# Tuning a minibinder against a DUF3263 protein

The target was a DUF3263 domain-containing protein from Actinomycetes.

Target sequence: MTIQQTRHAAPCLSPGPPLDVVAWRVCRLREAGFPAALAETLAHQRVDLHALLQLVDAGCPPELAARILSPLDDPWSSR

Starting binder: SERVKRLIRAVFRKFGASRRDAERLVAMFERARRNGDARLARFIRLFAEHLAKSHASARNARGAIRDFMDHVERMLAAQ

Structure prediction before any mutation:
């Protein structure tokens, strides 16, 4: 069944060249525990992915990591 | 280390955060180092380093500081 093959087809497990950079960023963020909506939002921004993952690895909640690293006011700051 | 403590104070001053909160975070960093809590000490250092390089508005940076301080206090209370 094709469903059992989604793990190996995940963009971040297979360094796809160019057409899936955003999907790769989403996959890496989801792997690190970012909620889907936040991962999608961040994947389209110019935020430093390495810095996001580093903060979360150190124990930072994903939402807080996004607030720290937004190069501008992030979409969450107006809530 | 003295470098991290100076960085915390400088970052909080840069964004107009309270001196009282800066000294509270400095104290948490020192406690983490004394107790051998390398993960928390690294977490606090990374927060200060990334926020120092951030282009966030002062309002957003102060919000991130508040949320970070609350998070660290919750981590410590869970111990």
């Amino acid at each position: 069944m094709t469903i059992q093959q989604t793990r190996h087809a995940a963009p971040c497990l297979s360094p796809g060249p160019p057409l899936d950079v955003v999907a790769w960023r989403v996959c890496r963020l989801r792997e690190a525990g970012f909620p889907a909506a936040l991962a999608e939002t961040l994947a389209h921004q110019r935020v430093d992915l390495h810095a996001l993952l580093q903060l979360v690895d150190a124990g930072c909640p994903p939402e807080l990591a996004a607030r720290i690293l937004s190069p501008l006011d992030d979409p969450w700051s107006s809530r | 280390s003295e470098r991290v403590k100076r960085l915390i104070r400088a970052v909080f001053r840069k964004f107009g955060a309270s001196r009282r909160d800066a000294e509270r975070l400095v104290a948490m960093f020192e406690r983490a180092r004394r107790n051998g809590d390398a993960r928390l000490a690294r977490f606090i250092r990374l927060f200060a380093e990334h926020l120092a390089k951030s282009h966030a508005s002062a309002r957003n940076a102060r919000g991130a500081i508040r949320d970070f301080m609350d998070h660290v206090e919750r981590m410590l209370a869970a111990q």

All structures and binding outcomes described here were computed rather than measured.

## 1. N60H + H71L

The binder carrying N60H + H71L ranked lower than the start, which remained the working design. Binder N60 had hydrogen-bonded to target D73, while binder H71 had hydrogen-bonded to the target's G59 backbone and rested against P61. Leucine's side chain cannot make that bond, a possible cause, but the variant could not be placed reliably and neither mutation was tested alone.

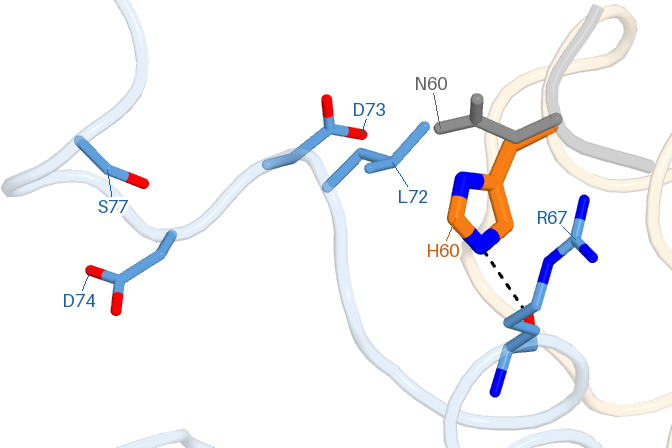
N60H near target R67, L72 and D73, with the old side chain gray, the new one orange and target residues blue. Here and below, any dashes link polar atoms that lie close in one sampled model; the text goes by what most predictions agree on, which may be fewer bonds.

## 2. L46H + H55L

With L46H + H55L, predicted binding was weaker. Binder L46, on helix 3, had lain against target Q54, whereas binder H55, in a loop, had no lasting contact. The new binding arrangement was uncertain, but replacing a nonpolar interface residue with polar histidine seemed the likelier cost.

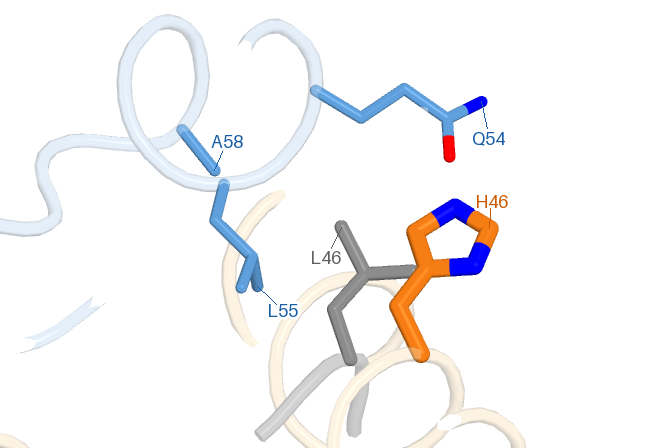
L46H beside target Q54, L55 and A58.

## 3. N60K

N60K left the ranking about the same and was not kept. On binder helix 4, lysine leaned against target D73 in place of asparagine's hydrogen bond, suggesting that this bond was replaceable.

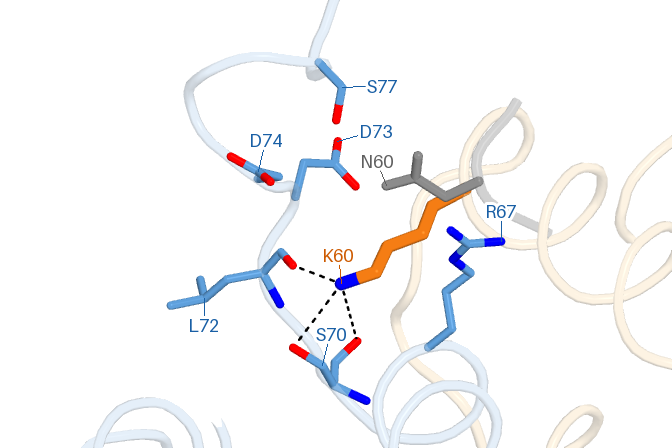
N60K with target R67, D73 and D74.

## 4. H55Q

H55Q made little difference to predicted binding. Neither histidine nor glutamine engaged the target consistently from this binder loop, so there was probably little to gain or lose.

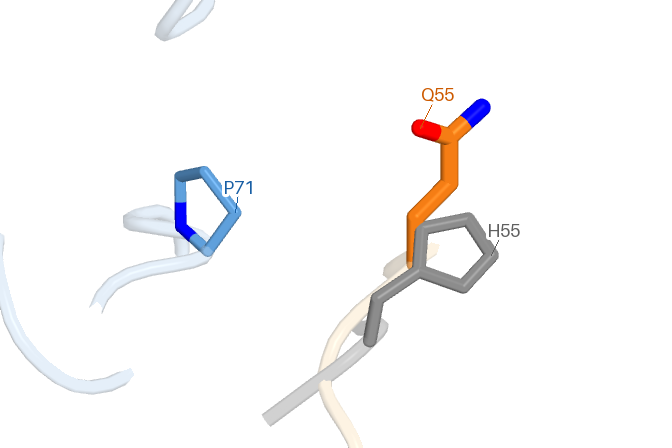
H55Q with target P71.

## 5. R20E + R39K

The modelled interaction was essentially unchanged by R20E + R39K. Binder position 20, on helix 2, had no regular target partner before or after. Binder R39 had hydrogen-bonded to the backbone of target D57, and lysine gave up that contact, so the bond appeared dispensable here.

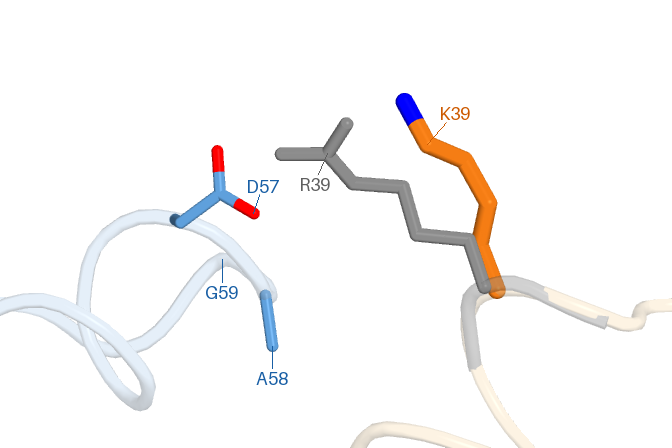
R39K near target D57, A58 and G59.

## 6. A64E + D67K

A64E + D67K was predicted to destabilize the complex greatly. Binder A64 had grazed target L64, R67 and I68, and binder D67 had formed a salt bridge with target R67. No dependable structure emerged. Lysine could have repelled the arginine, and glutamate could have been costly to bury beside nonpolar side chains.

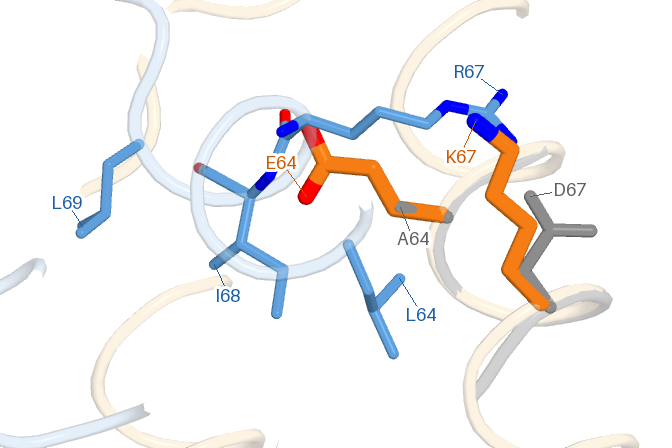
A64E + D67K laid onto the earlier design's pose, with target L64, R67, I68 and L69.

## 7. R59Q

R59Q ranked about level with the working design, still the starting sequence. Binder R59, on helix 4, had only brushed target S77, and losing so faint a contact apparently cost little.

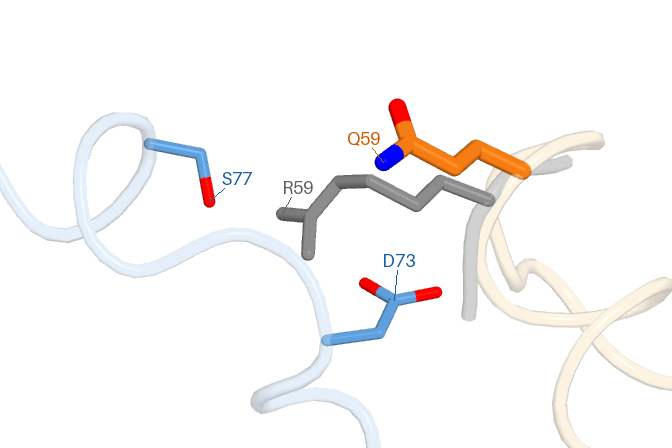
R59Q with target D73 and S77.

## 8. H55I

Predicted binding held steady with H55I. Isoleucine just reached target P71 from the binder loop, where histidine had no stable contact, but it presumably buried too little surface to matter.

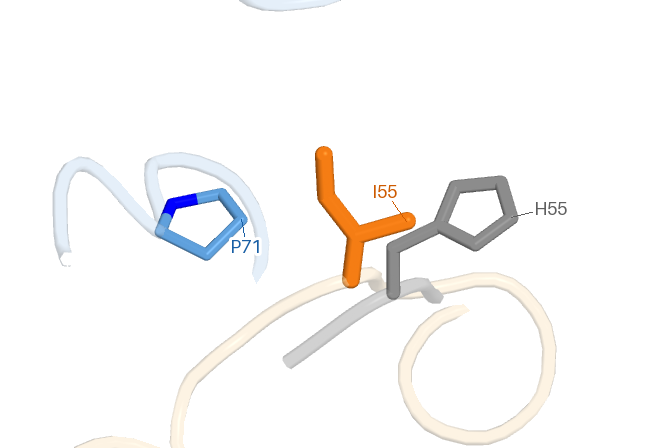
H55I near target P71.

## 9. A64I

The A64I variant was predicted to bind far more tightly and became the working design. Where alanine on helix 4 had scarcely reached the target, isoleucine packed against target R67 and I68. The larger, branched side chain probably filled spare room against nonpolar surface, which even arginine offers along its stem. Elsewhere, binder A56 gained contact with target P71, while binder H50 lost contact with target A51.

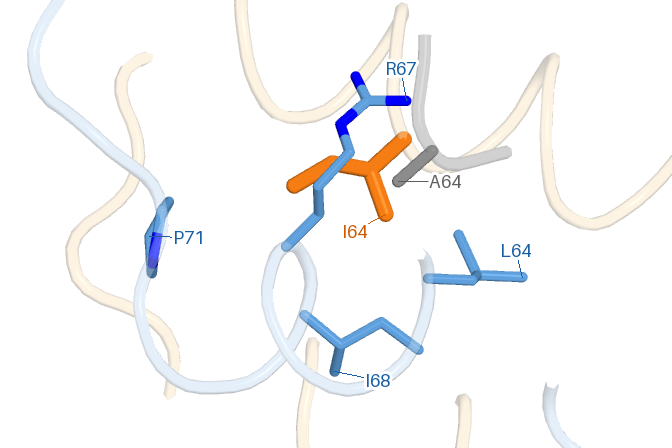
A64I among target L64, R67, I68 and P71.

## 10. S57Q

Adding S57Q to the new working design hardly moved the ranking, and serine was retained. Neither polar side chain found a lasting target partner from this binder loop.

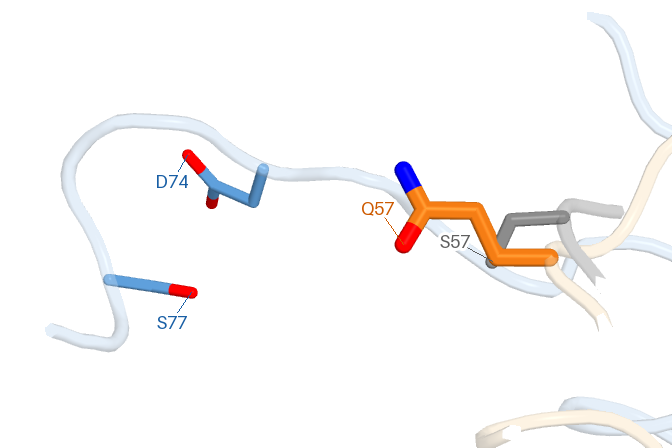
S57Q with target D74 and S77.

## 11. H50V + I64V

The modelled interaction got much weaker with H50V + I64V. Binder position 50 kept target L69 but exchanged L55 for I68, and binder position 64 kept target I68 but lost R67. Packing of binder A56 and F68 against target P71 and L64, respectively, also disappeared, although binder H71 now reached target L64. The smaller valines may have underfilled the interface, but their effects could not be separated.

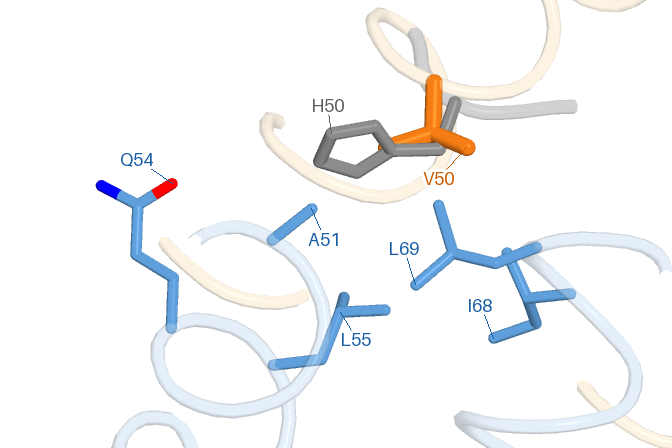
H50V near target L55, I68 and L69.

## 12. S57L

S57L ranked lower than the working design. Unlike serine, leucine skimmed target D73. A greasy side chain may suit that acidic neighbor less well than serine or glutamine, though such a light contact did not clearly explain the loss.

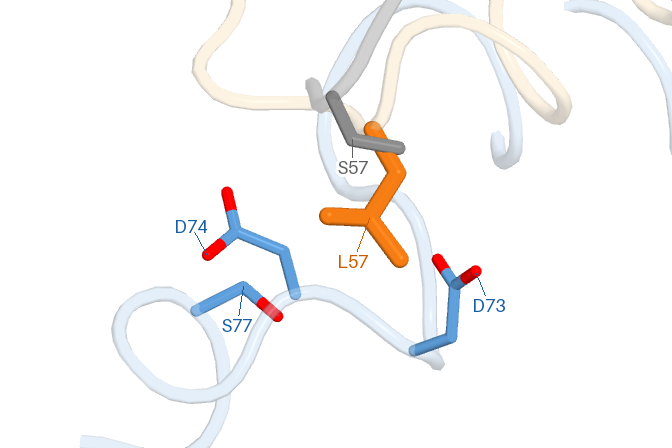
S57L with target D73, D74 and S77.

## 13. D67V

Predicted binding was far weaker after D67V. On binder helix 4, the salt bridge to target R67 gave way to packing against target L64, and binder H50 regained target A51. This single mutation suggested that the charge pair was worth much more than the added packing.

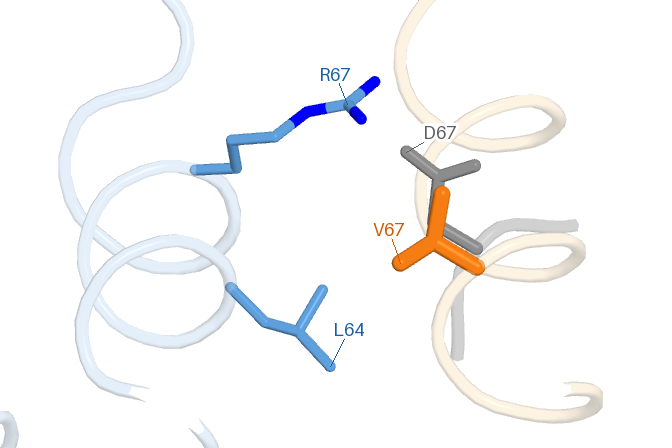
D67V beside target L64 and R67.

## 14. F68Y

F68Y was predicted to destabilize the complex severely. Both rings, on binder helix 4, sat against target L64, so the contacts did not explain the result. Tyrosine's extra hydroxyl may have been crowded or buried without a hydrogen-bond partner.

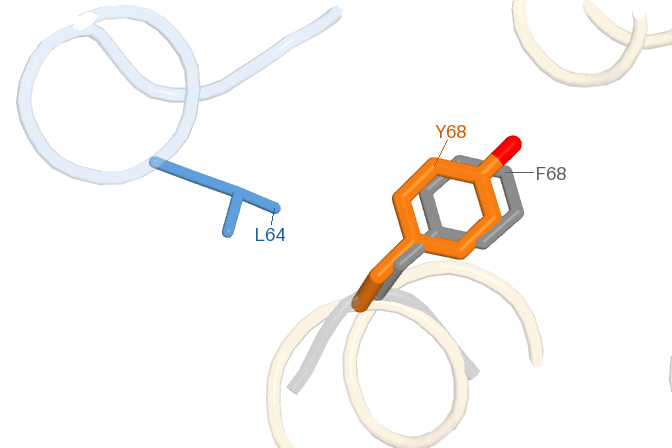
F68Y beside target L64.

## 15. S57K + I64Y

The design with S57K + I64Y ranked far lower. Binder S57 had made no persistent contact, whereas binder I64 had fitted against target R67 and I68. Tyrosine may have been too bulky there, but the variant's placement was unreliable, and lysine could also have contributed.

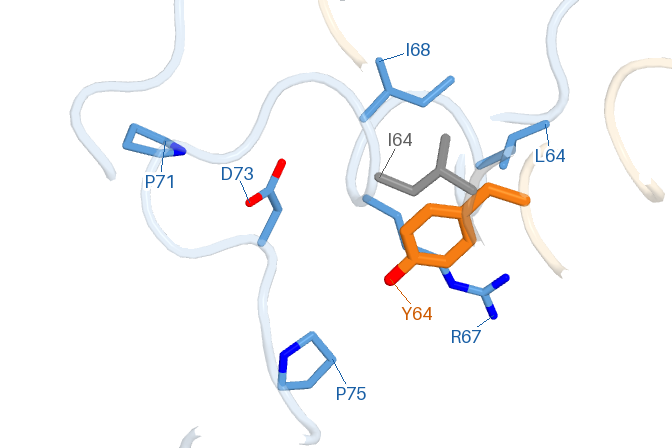
I64Y among target L64, R67, I68 and P71.

## 16. L46V + I64L

L46V + I64L made the modelled interaction much weaker. Binder position 46 switched from target Q54 to L55, and the new leucine kept target R67 but lost I68. The salt bridge from binder R42 to target D57 vanished, as did packing of binder F43 on target A58 and binder A56 on target P71. These scattered losses suggested that one or both shape changes had shifted the fit.

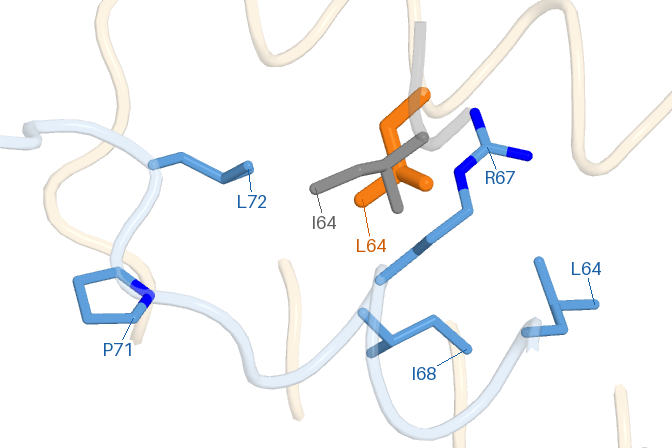
I64L near target R67, I68 and P71.

## 17. F43L + N60E

With F43L + N60E, predicted binding was stronger, and both mutations joined A64I in the working design. On binder helix 3, L43 covered target A58, G59 and C60, as phenylalanine had. Binder N60 had by then only light contact with target R67, P71 and L72, whereas glutamate formed a salt bridge with that arginine. The added charge pair was a plausible cause, but neither mutation was tested alone.

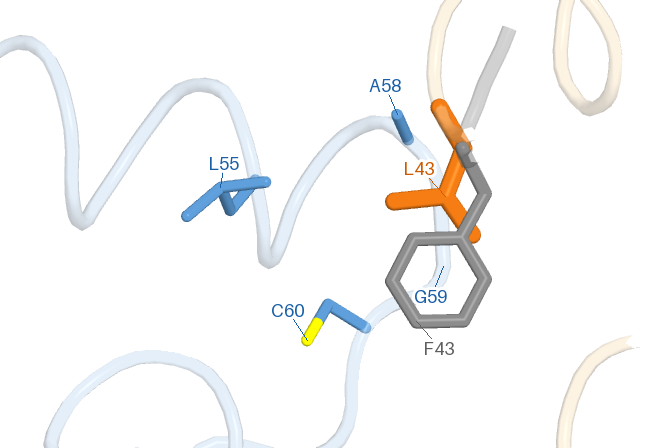
F43L beside target A58, G59 and C60.

## 18. L46V + H71F

The L46V + H71F variant was predicted to bind far more weakly. Binder V46 kept target Q54 and added L55. Binder F71 lay across target G59, C60 and P61 without histidine's backbone hydrogen bond, and binder L43 lost target G59. The missing bond may have mattered, but so might L46V, which design 16 also carried.

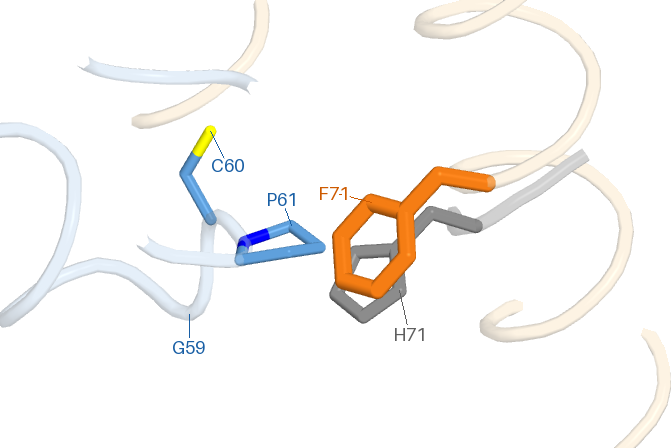
H71F beside target G59, C60 and P61.

## 19. R39L + D67W

R39L + D67W ranked far below the working design. Binder R39 had hydrogen-bonded to the target's D57 backbone and touched A58, while binder D67 had paired with target R67. No trustworthy arrangement was found for the variant. Given designs 5 and 13, removing the aspartate seemed the likelier cause.

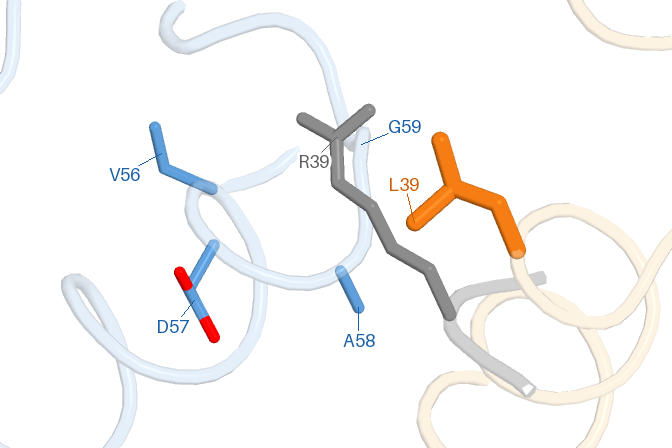
R39L near target D57, A58 and G59.

## What this target wants from a binder

The best design overall was design 17, which carried F43L + N60E + A64I and ranked far higher than the start, with a confidently predicted interface.

Final binder: SERVKRLIRAVFRKFGASRRDAERLVAMFERARRNGDARLARLIRLFAEHLAKSHASAREARGIIRDFMDHVERMLAAQ

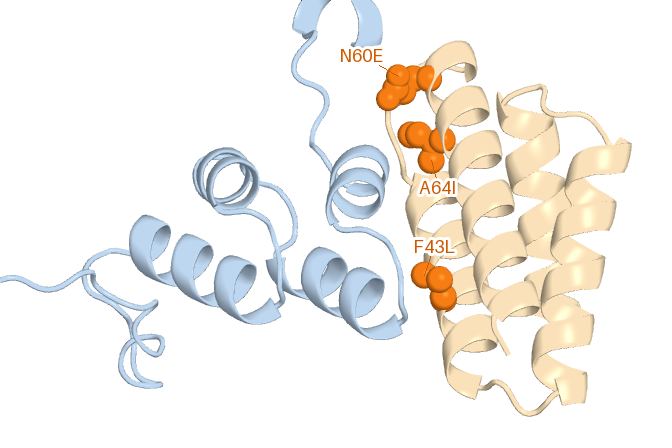
The final complex, with the target pale blue, the binder pale orange and side chains that differ from the start as orange spheres.

The predictions favored closely fitted nonpolar side chains together with negative charge around target R67. On binder helix 4, single mutations gave the clearest support to I64 against target R67 and I68, D67 paired with target R67, and F68 against target L64. Binder E60 added a salt bridge to the same arginine, and binder H71 hydrogen-bonded to the target's G59 backbone, though support for these choices came only from paired mutations.

On binder helix 3, the favored design set nonpolar L43 over target A58 to C60, L46 on target Q54 and F47 on target I68, with the H50 ring against target L55 and L69. Binder R39 and R42 made polar contacts with target D57. Binder R42 and F47 were never varied.

The predictions argued against removing the binder's negative charge at 67, adding a hydroxyl at 68 or placing leucine at 57. Every design that replaced binder L46, H50, I64 or H71 also ranked lower, always with a second mutation present. Single changes at binder positions 55 and 59 offered little.